# A nanobody against a DUF4258 protein

The starting design is a nanobody that sits against a DUF4258 domain-containing protein from unclassified Euryarchaeota, touching it with all three CDR loops and part of the framework.

Target sequence, possibly a single domain: MDKKLSNEERKSFRNKPLFVDDTHFVRRYMFRASFDKVKKAISEGEIYQEGKKKYRAILPIKDKIMFVIFFDEGDYIEPKTVGVTTRDKGKKWG

Starting nanobody: QVQLVESGGGLVQAGGSLRLSCAASGYTSSLDTMGWYRQAPGKERELVAGISVGSGIPYYADSVKGRFTISRDNAKNTVYLQMNSLKPEDTAVYYCAASDADDFDKIYWGQGTQVTVSS

Modelled complex:
């Protein structure tokens, strides 16, 4: 279904700045999913490509799985959605 | 467990300033974000400002951007909200809040402090 990126394919994401839409993303997500958590998911999680510029990072945190949907805009990465799911739903994504 | 204690609320005239403080105690090493929400009568609680514990990056609701400043004293596990150019619509109970780094569903809340801005 979606392509899982290798470590080499995802390497550039670690060096790109995150850019956050203050109005939408801040209100809905940033208190629970800080910049640090989003960066951690993208740098340490599994990453799947879901479109030309659209990616999903998946990172286990305790008994839950954090996911981040983000776009690679070339010069920066823009997170759009953050969520948490149970262990069973996380397996569904991978 | 983490406990949050707010202070600094009060009555102030429009155009004035107040500084809120929130001290965290307990197992504070698990905190991810600290910040402030507010709730006016008959309205839903809304985010005002937050600051990442690790990176120190602040962020603000559009309605307070340019007027409010959040800062954190890492050594004291204390966050501050400097509120300048206050307006009557800033009147609300202000709550300190903190999120847990490992327990995504855990938010710690303070008891709230009243801010009243008279015109």
């Amino acid at each position: 279904m979606d392509k899982k990126l290798s470590n080499e394919e995802r390497k550039s994401f670690r060096n790109k700045p995150l850019f956050v839409d203050d109005t939408h993303f801040v209100r809905r997500y940033m208190f629970r999913a800080s910049f640090d958590k989003v960066k951690k998911a993208i740098s340490e999680g599994e990453i799947y490509q879901e479109g030309k510029k659209k990616y999903r990072a998946i990172l286990p945190i305790k008994d839950k799985i954090m996911f981040v949907i983000f776009f690679d805009e070339g010069d920066y990465i823009e997170p759009k959605t953050v969520g948490v799911t149970t262990r069973d739903k996380g397996k569904k994504w991978g | 467990q983490v406990q949050l204690v707010e202070s600094g609320g009060g009555l102030v005239q429009a155009g004035g300033s107040l500084r809120l403080s929130c001290a965290a105690s307990g197992y504070t090493s698990s905190l991810d974000t600290m910040g402030w929400y507010r709730q006016a009568p008959g309205k839903e609680r809304e985010l005002v400002a937050g600051i990442s514990v690790g990176s120190g990056i602040p962020y603000y609701a559009d309605s307070v951007k340019g007027r409010f400043t959040i800062s954190r004293d890492n050594a004291k596990n204390t966050v501050y909200l400097q509120m300048n150019s206050l307006k009557p619509e800033d009147t609300a109970v202000y709550y300190c809040a903190a999120s847990d780094a490992d327990d995504f569903d855990k938010i710690y809340w303070g008891q709230g402090t009243q801010v009243t801005v008279s015109s």

All structures and effects on binding described here come from computer prediction, not laboratory measurement. Numbering is sequential along each chain, not by an antibody scheme, and target residues are always marked as such.

The nanobody's T33, Y37, A97, S99 and I107 surround target F31. CDR2 lies along target V26, M30, F35 and D36, while D32 in CDR1 forms a salt bridge with target K37. Each trial makes replacements in the baseline, the best design so far.

## CDR3 and its neighbours

Problem 1. A101 in CDR3 hydrogen-bonds through its backbone to target K37. What does A101W do?

Solution. The predicted effect is neutral, and the baseline stays. W101 keeps the bond and packs against target D36, K37 and K40, but hydrogen bonds to target M30 and F31 are lost or rearranged. Gains and losses may cancel.

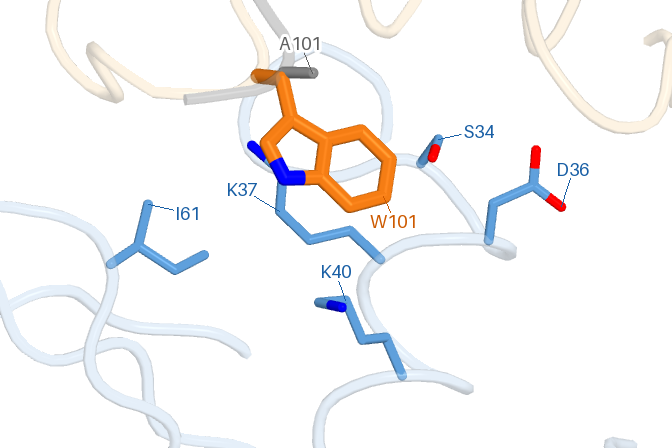
A101W near target D36, K37 and K40, with the old side chain gray, the new one orange and target residues blue. Here and below, any dashes link polar atoms that lie close in one sampled model; a bond that most other predictions lack is treated as absent in the text.

Problem 2. T33 packs against target F31, S52 grazes target S34, F35 and D36, and F104 lies on target R32, A33, K37 and V84. How do T33G, S52F and F104Y fare together?

Solution. They come out far behind in the prediction, with no reliable placement of the nanobody. Lost packing at 33 or crowding at 52 could be responsible, but the three effects cannot be separated.

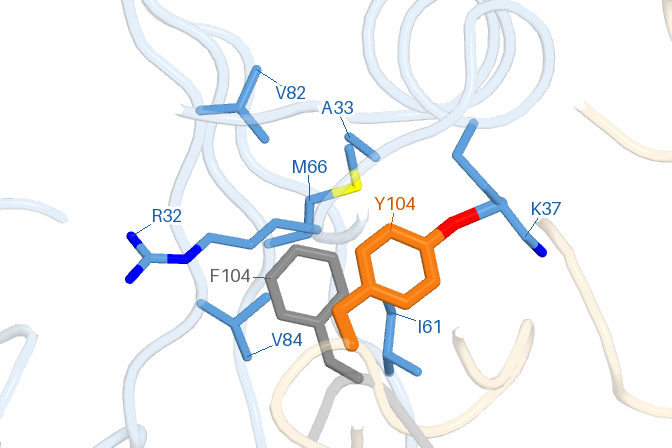
F104Y with target R32, A33, K37 and V84.

Problem 3. A97 touches target F31, A101 bonds to target K37, and F104 covers target R32, A33, K37 and V84. What follows from A97I, A101W and F104E?

Solution. The modelled interface improves, making this the baseline. The pose shifts: W101 settles against target A33, K37, I61, K64, M66 and V84, while E104 touches target K64 and I97 stays on target F31. Since A101W alone changed little, tryptophan plausibly needs F104 to vacate this largely hydrophobic patch, though I97 may contribute too.

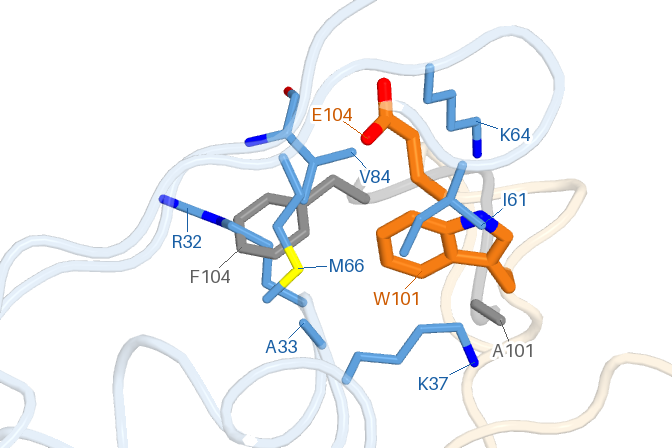
A101W and F104E near target A33, I61, K64, M66 and V84, with the old binder laid onto the new pose.

Problem 4. G35 skims target F31, I97 packs on it, and D103 is only just in contact with target K64. What is the effect of G35P, I97V and D103S?

Solution. The set is predicted to be very harmful, leaving no dependable pose. Proline removes a backbone hydrogen-bond donor and might distort the strand beside target F31, although it is not tested alone.

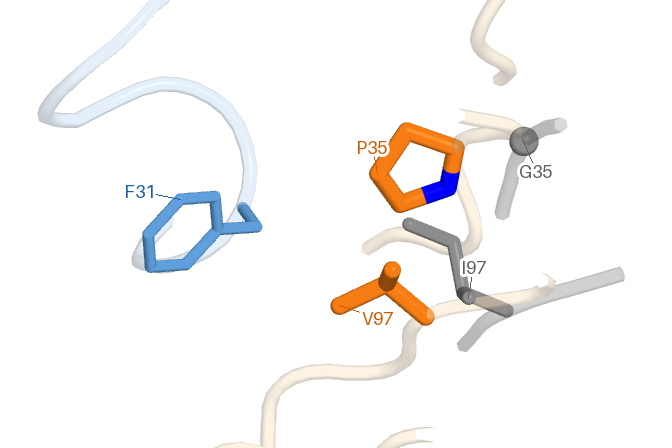
G35P and I97V beside target F31.

## The flanks of the interface

Problem 5. Y59 in CDR2 hydrogen-bonds to target T23 and packs on target V26 and M30, while E104 rests against target K64. How do Y59S and E104I compare with the baseline?

Solution. The predicted effect is strongly negative. S59 still touches target V26 and M30 but loses the bond to T23. I104 reaches target R32, M66 and V84, overlapping the patch used by W101. Either a smaller surface at 59 or competition for that patch could explain the drop.

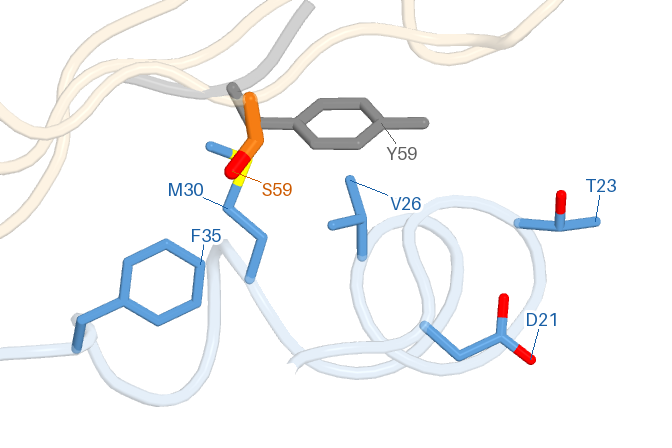
Y59S with target T23, V26 and M30.

Problem 6. E104 contacts target K64. What happens when E104F alone restores the original residue?

Solution. The modelled interface deteriorates sharply. F104 spreads over target R32, K37, I61, M66 and V84, while W101 leaves target A33 and picks up target D36, as in trial 1. This suggests that the two rings compete for one site, and that tryptophan is the better occupant.

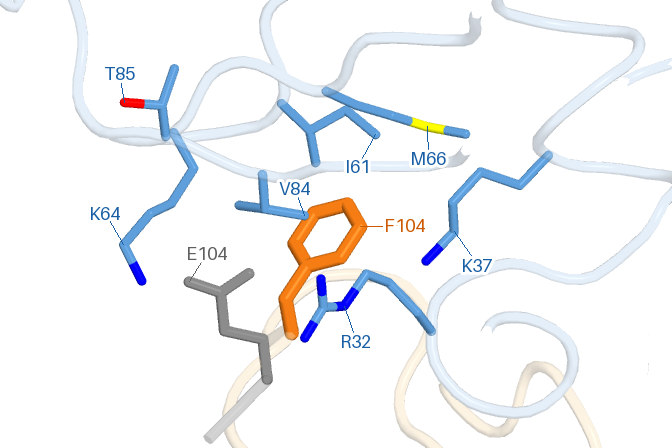
E104F with target R32, K37, I61, K64, M66 and V84.

Problem 7. D32 hydrogen-bonds to target S34 and pairs with target K37, W101 fills the patch around target I61, and E104 touches target K64. What do D32E, W101I and E104F do?

Solution. The design falls far behind in the prediction and has no trustworthy pose. E104F is already unfavorable alone, and shrinking its neighbour does not rescue it here, perhaps because lengthening D32 also disturbs the polar contacts.

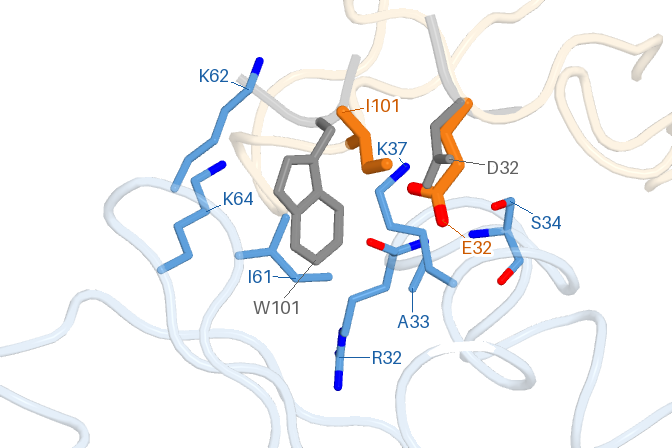
W101I and D32E near target S34, K37 and I61, with the variant laid onto the earlier design's pose.

Problem 8. I97 packs against target F31, and E104 against target K64. How does the design respond to I97T and E104K?

Solution. The pair is predicted to be helpful and joins the baseline. T97 keeps the contact with target F31, which gains Y37 as a partner and loses L47. K104 lies against target K64 and T86. With both charges accepted at 104, staying out of the W101 patch probably matters more than charge. Neither replacement can claim the gain alone.

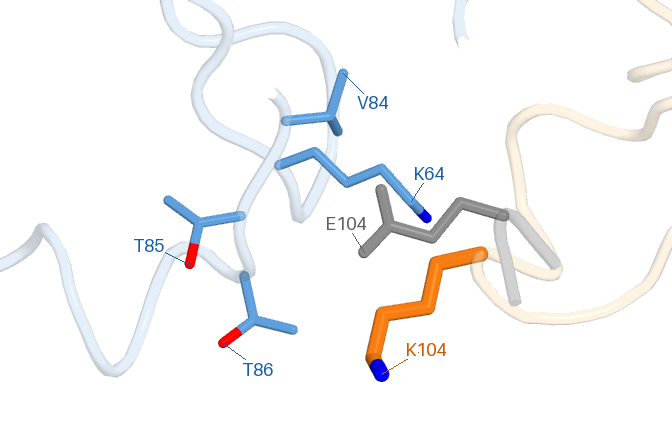
E104K with target K64, V84 and T86.

Problem 9. I107 in CDR3 now only brushes target F31. What does I107N change?

Solution. It comes out ahead in the prediction and is carried forward. N107 is just as marginal a contact, although framework L47 returns to target F31. The contacts offer no clear explanation.

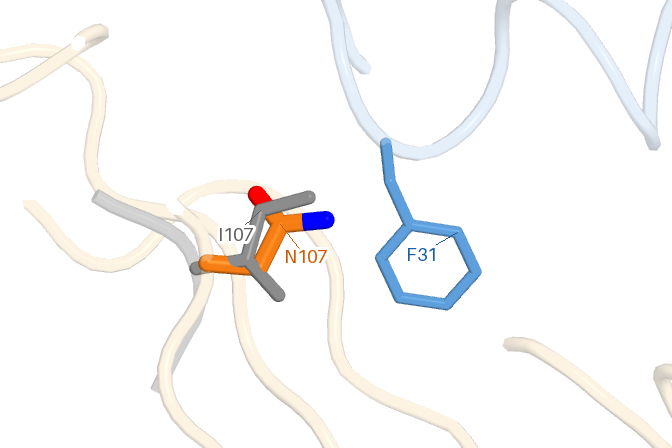
I107N beside target F31.

## Around target M30, F31 and K37

Problem 10. S30 in CDR1 grazes target K62, while G50 and I51 in CDR2 have little contact with target M30. What comes of S30I, G50N and I51F?

Solution. The predicted effect is heavily negative, and no convincing complex emerges. Larger residues at 50 and 51 may crowd the interface or disturb CDR2, but the cause is unresolved.

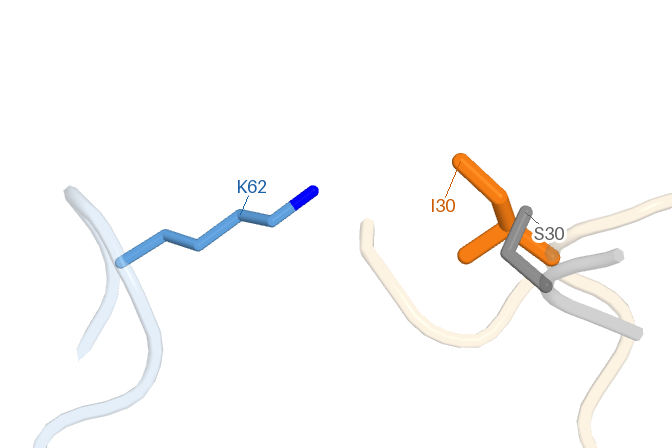
S30I beside target K62.

Problem 11. D32 engages target S34 and K37. W101 packs into its patch and hydrogen-bonds to the backbone of target I61. How do D32E and W101E fare?

Solution. They are predicted to be very harmful, and the pose becomes uncertain. Despite the nearby lysines, glutamate is probably a poor substitute for a ring covering target I61, M66 and V84. D32E may add to the loss.

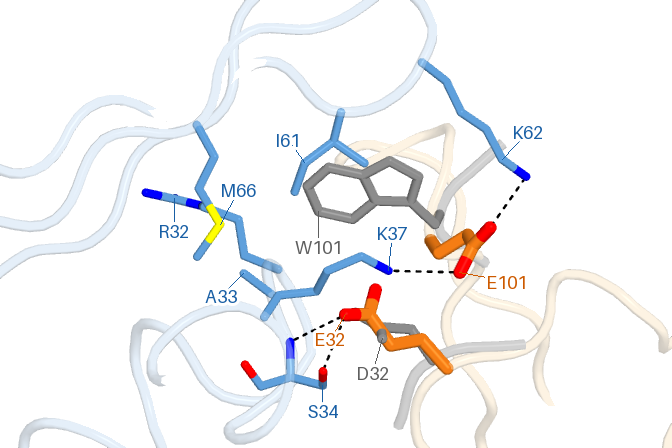
W101E and D32E with target S34, K37, I61 and M66.

Problem 12. G50 skims target M30, and N107 skims target F31. Y59 packs on target D21, T23, V26 and M30 and hydrogen-bonds to T23. What is the result of G50A, Y59W and N107L?

Solution. The modelled interface improves, and all three enter the baseline. A50 packs on target M30 and F31, and L107 on target F31. W59 covers target D21, T23 and V26, giving up the hydrogen bond and the M30 contact. Fuller hydrophobic packing is a likely reason, though individual contributions are unknown.

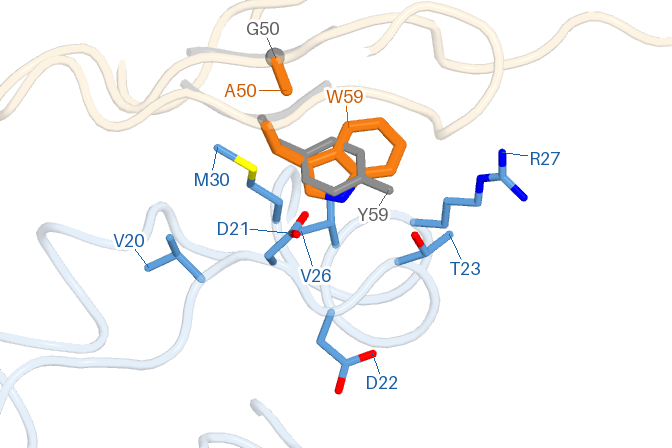
Y59W and G50A with target D21, T23, V26 and M30.

Problem 13. T33 bonds to the backbone of target M30 and packs on target M30 and F31. S52 bonds to the backbone of target F35, and S99 touches target F31. What about T33N, S52A and S99L?

Solution. The variant comes out far behind in the prediction, without a settled pose. Alanine cannot make a side-chain hydrogen bond, and the other two residues may fit poorly around target F31.

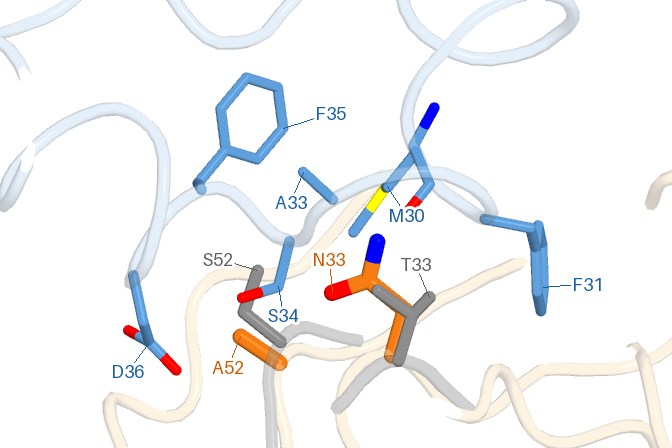
T33N and S52A near target M30, F31 and F35, with the variant laid onto the earlier design's pose.

Problem 14. D32 holds target S34 and K37, T97 touches target F31, and W101 covers the patch around target I61. What do D32E, T97A and W101E do?

Solution. Again the predicted effect is strongly negative, with no reliable pose. The pair shared with trial 11 is probably sufficient, so little is learned about T97A.

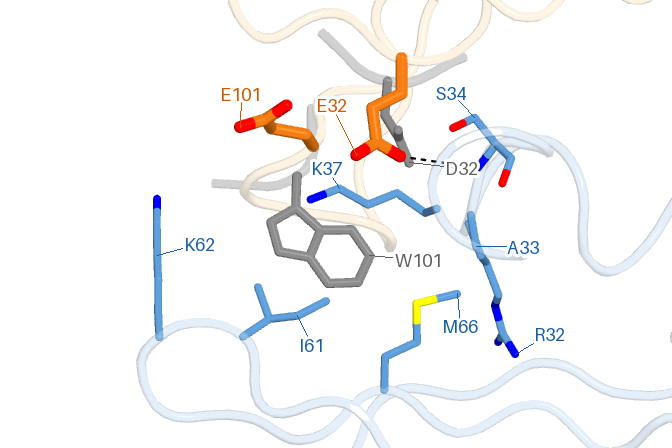
D32E and W101E with target S34, K37, I61 and M66.

## CDR2 beside target F35 and D36

Problem 15. S30 lightly touches target K62, S52 bonds to the backbone of target F35, and T97 packs on target F31. How do S30D, S52Y and T97S fare?

Solution. The set is predicted to be highly harmful, and the nanobody cannot be placed with confidence. Tyrosine may be too large for the serine's spot, though the other replacements could share the blame.

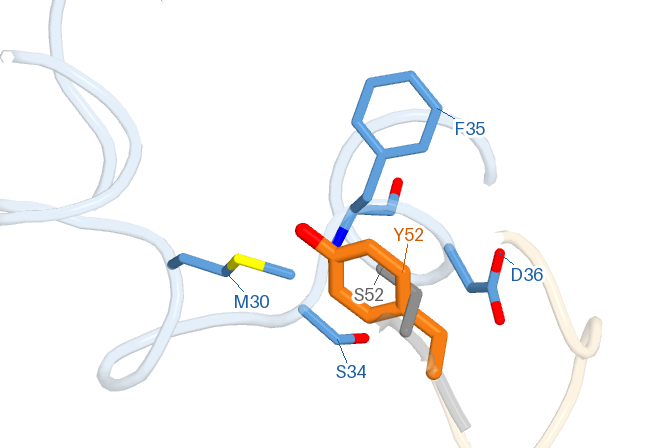
S52Y with target S34, F35 and D36.

Problem 16. S52 bonds to target F35, and S55 bonds to target D36 through both backbone and side chain. What follows from S52N and S55T?

Solution. The modelled interface deteriorates badly, leaving no credible pose. Both new residues can still form hydrogen bonds, which suggests that size and geometry matter in this turn.

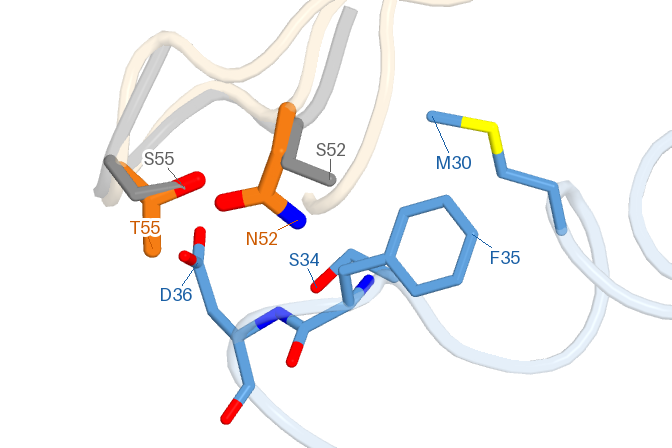
S52N and S55T near target F35 and D36, with the variant laid onto the earlier design's pose.

Problem 17. S55 hydrogen-bonds to target D36. What does S55G do alone?

Solution. It lands far behind in the prediction. G55 scarcely reaches target D36, and the bonds from S52 to target F35 and from G54 to target D36 also disappear. The serine appears to organize the whole turn.

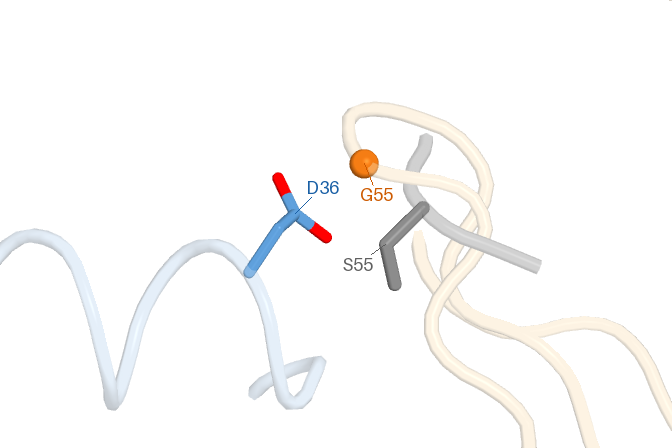
S55G beside target D36.

## What the target wants

The best design is the baseline from trial 12, carrying G50A, Y59W, A97T, A101W, F104K and I107L. It comes out far ahead of the start, with a confidently predicted interface.

Final nanobody: QVQLVESGGGLVQAGGSLRLSCAASGYTSSLDTMGWYRQAPGKERELVAAISVGSGIPWYADSVKGRFTISRDNAKNTVYLQMNSLKPEDTAVYYCTASDWDDKDKLYWGQGTQVTVSS

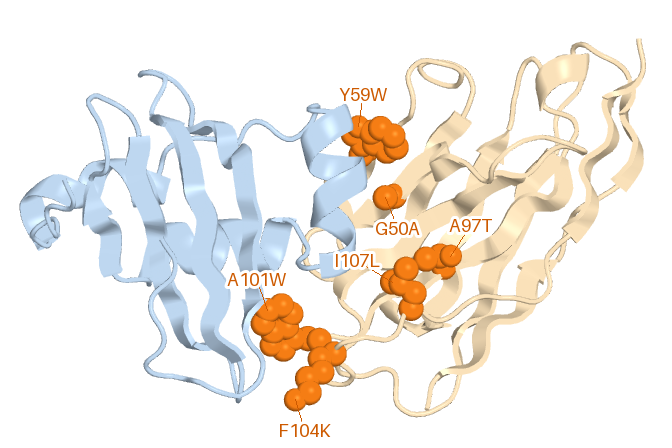
The final complex, with the target pale blue, the binder pale orange and side chains that differ from the start as orange spheres.

The predictions favor tryptophan at 101 on the target's A33, I61, M66 and V84 patch, with a flexible, charged residue at 104 that stays clear of it. They favor enclosing target F31 with small residues at 33, 50, 97 and 99, backed by Y37, L47 and L107, and placing a large aromatic at 59 over target T23 and V26.

Short polar side chains carry the rest: D32 against target S34 and K37, S52 against the backbone of target F35, and S55 against target D36. The clearest things to avoid are phenylalanine at 104 beside W101 and glycine at 55. Every variant that changes D32, T33 or S52, or removes W101, also fares much worse in the prediction, but always with other replacements present, so those warnings are less certain.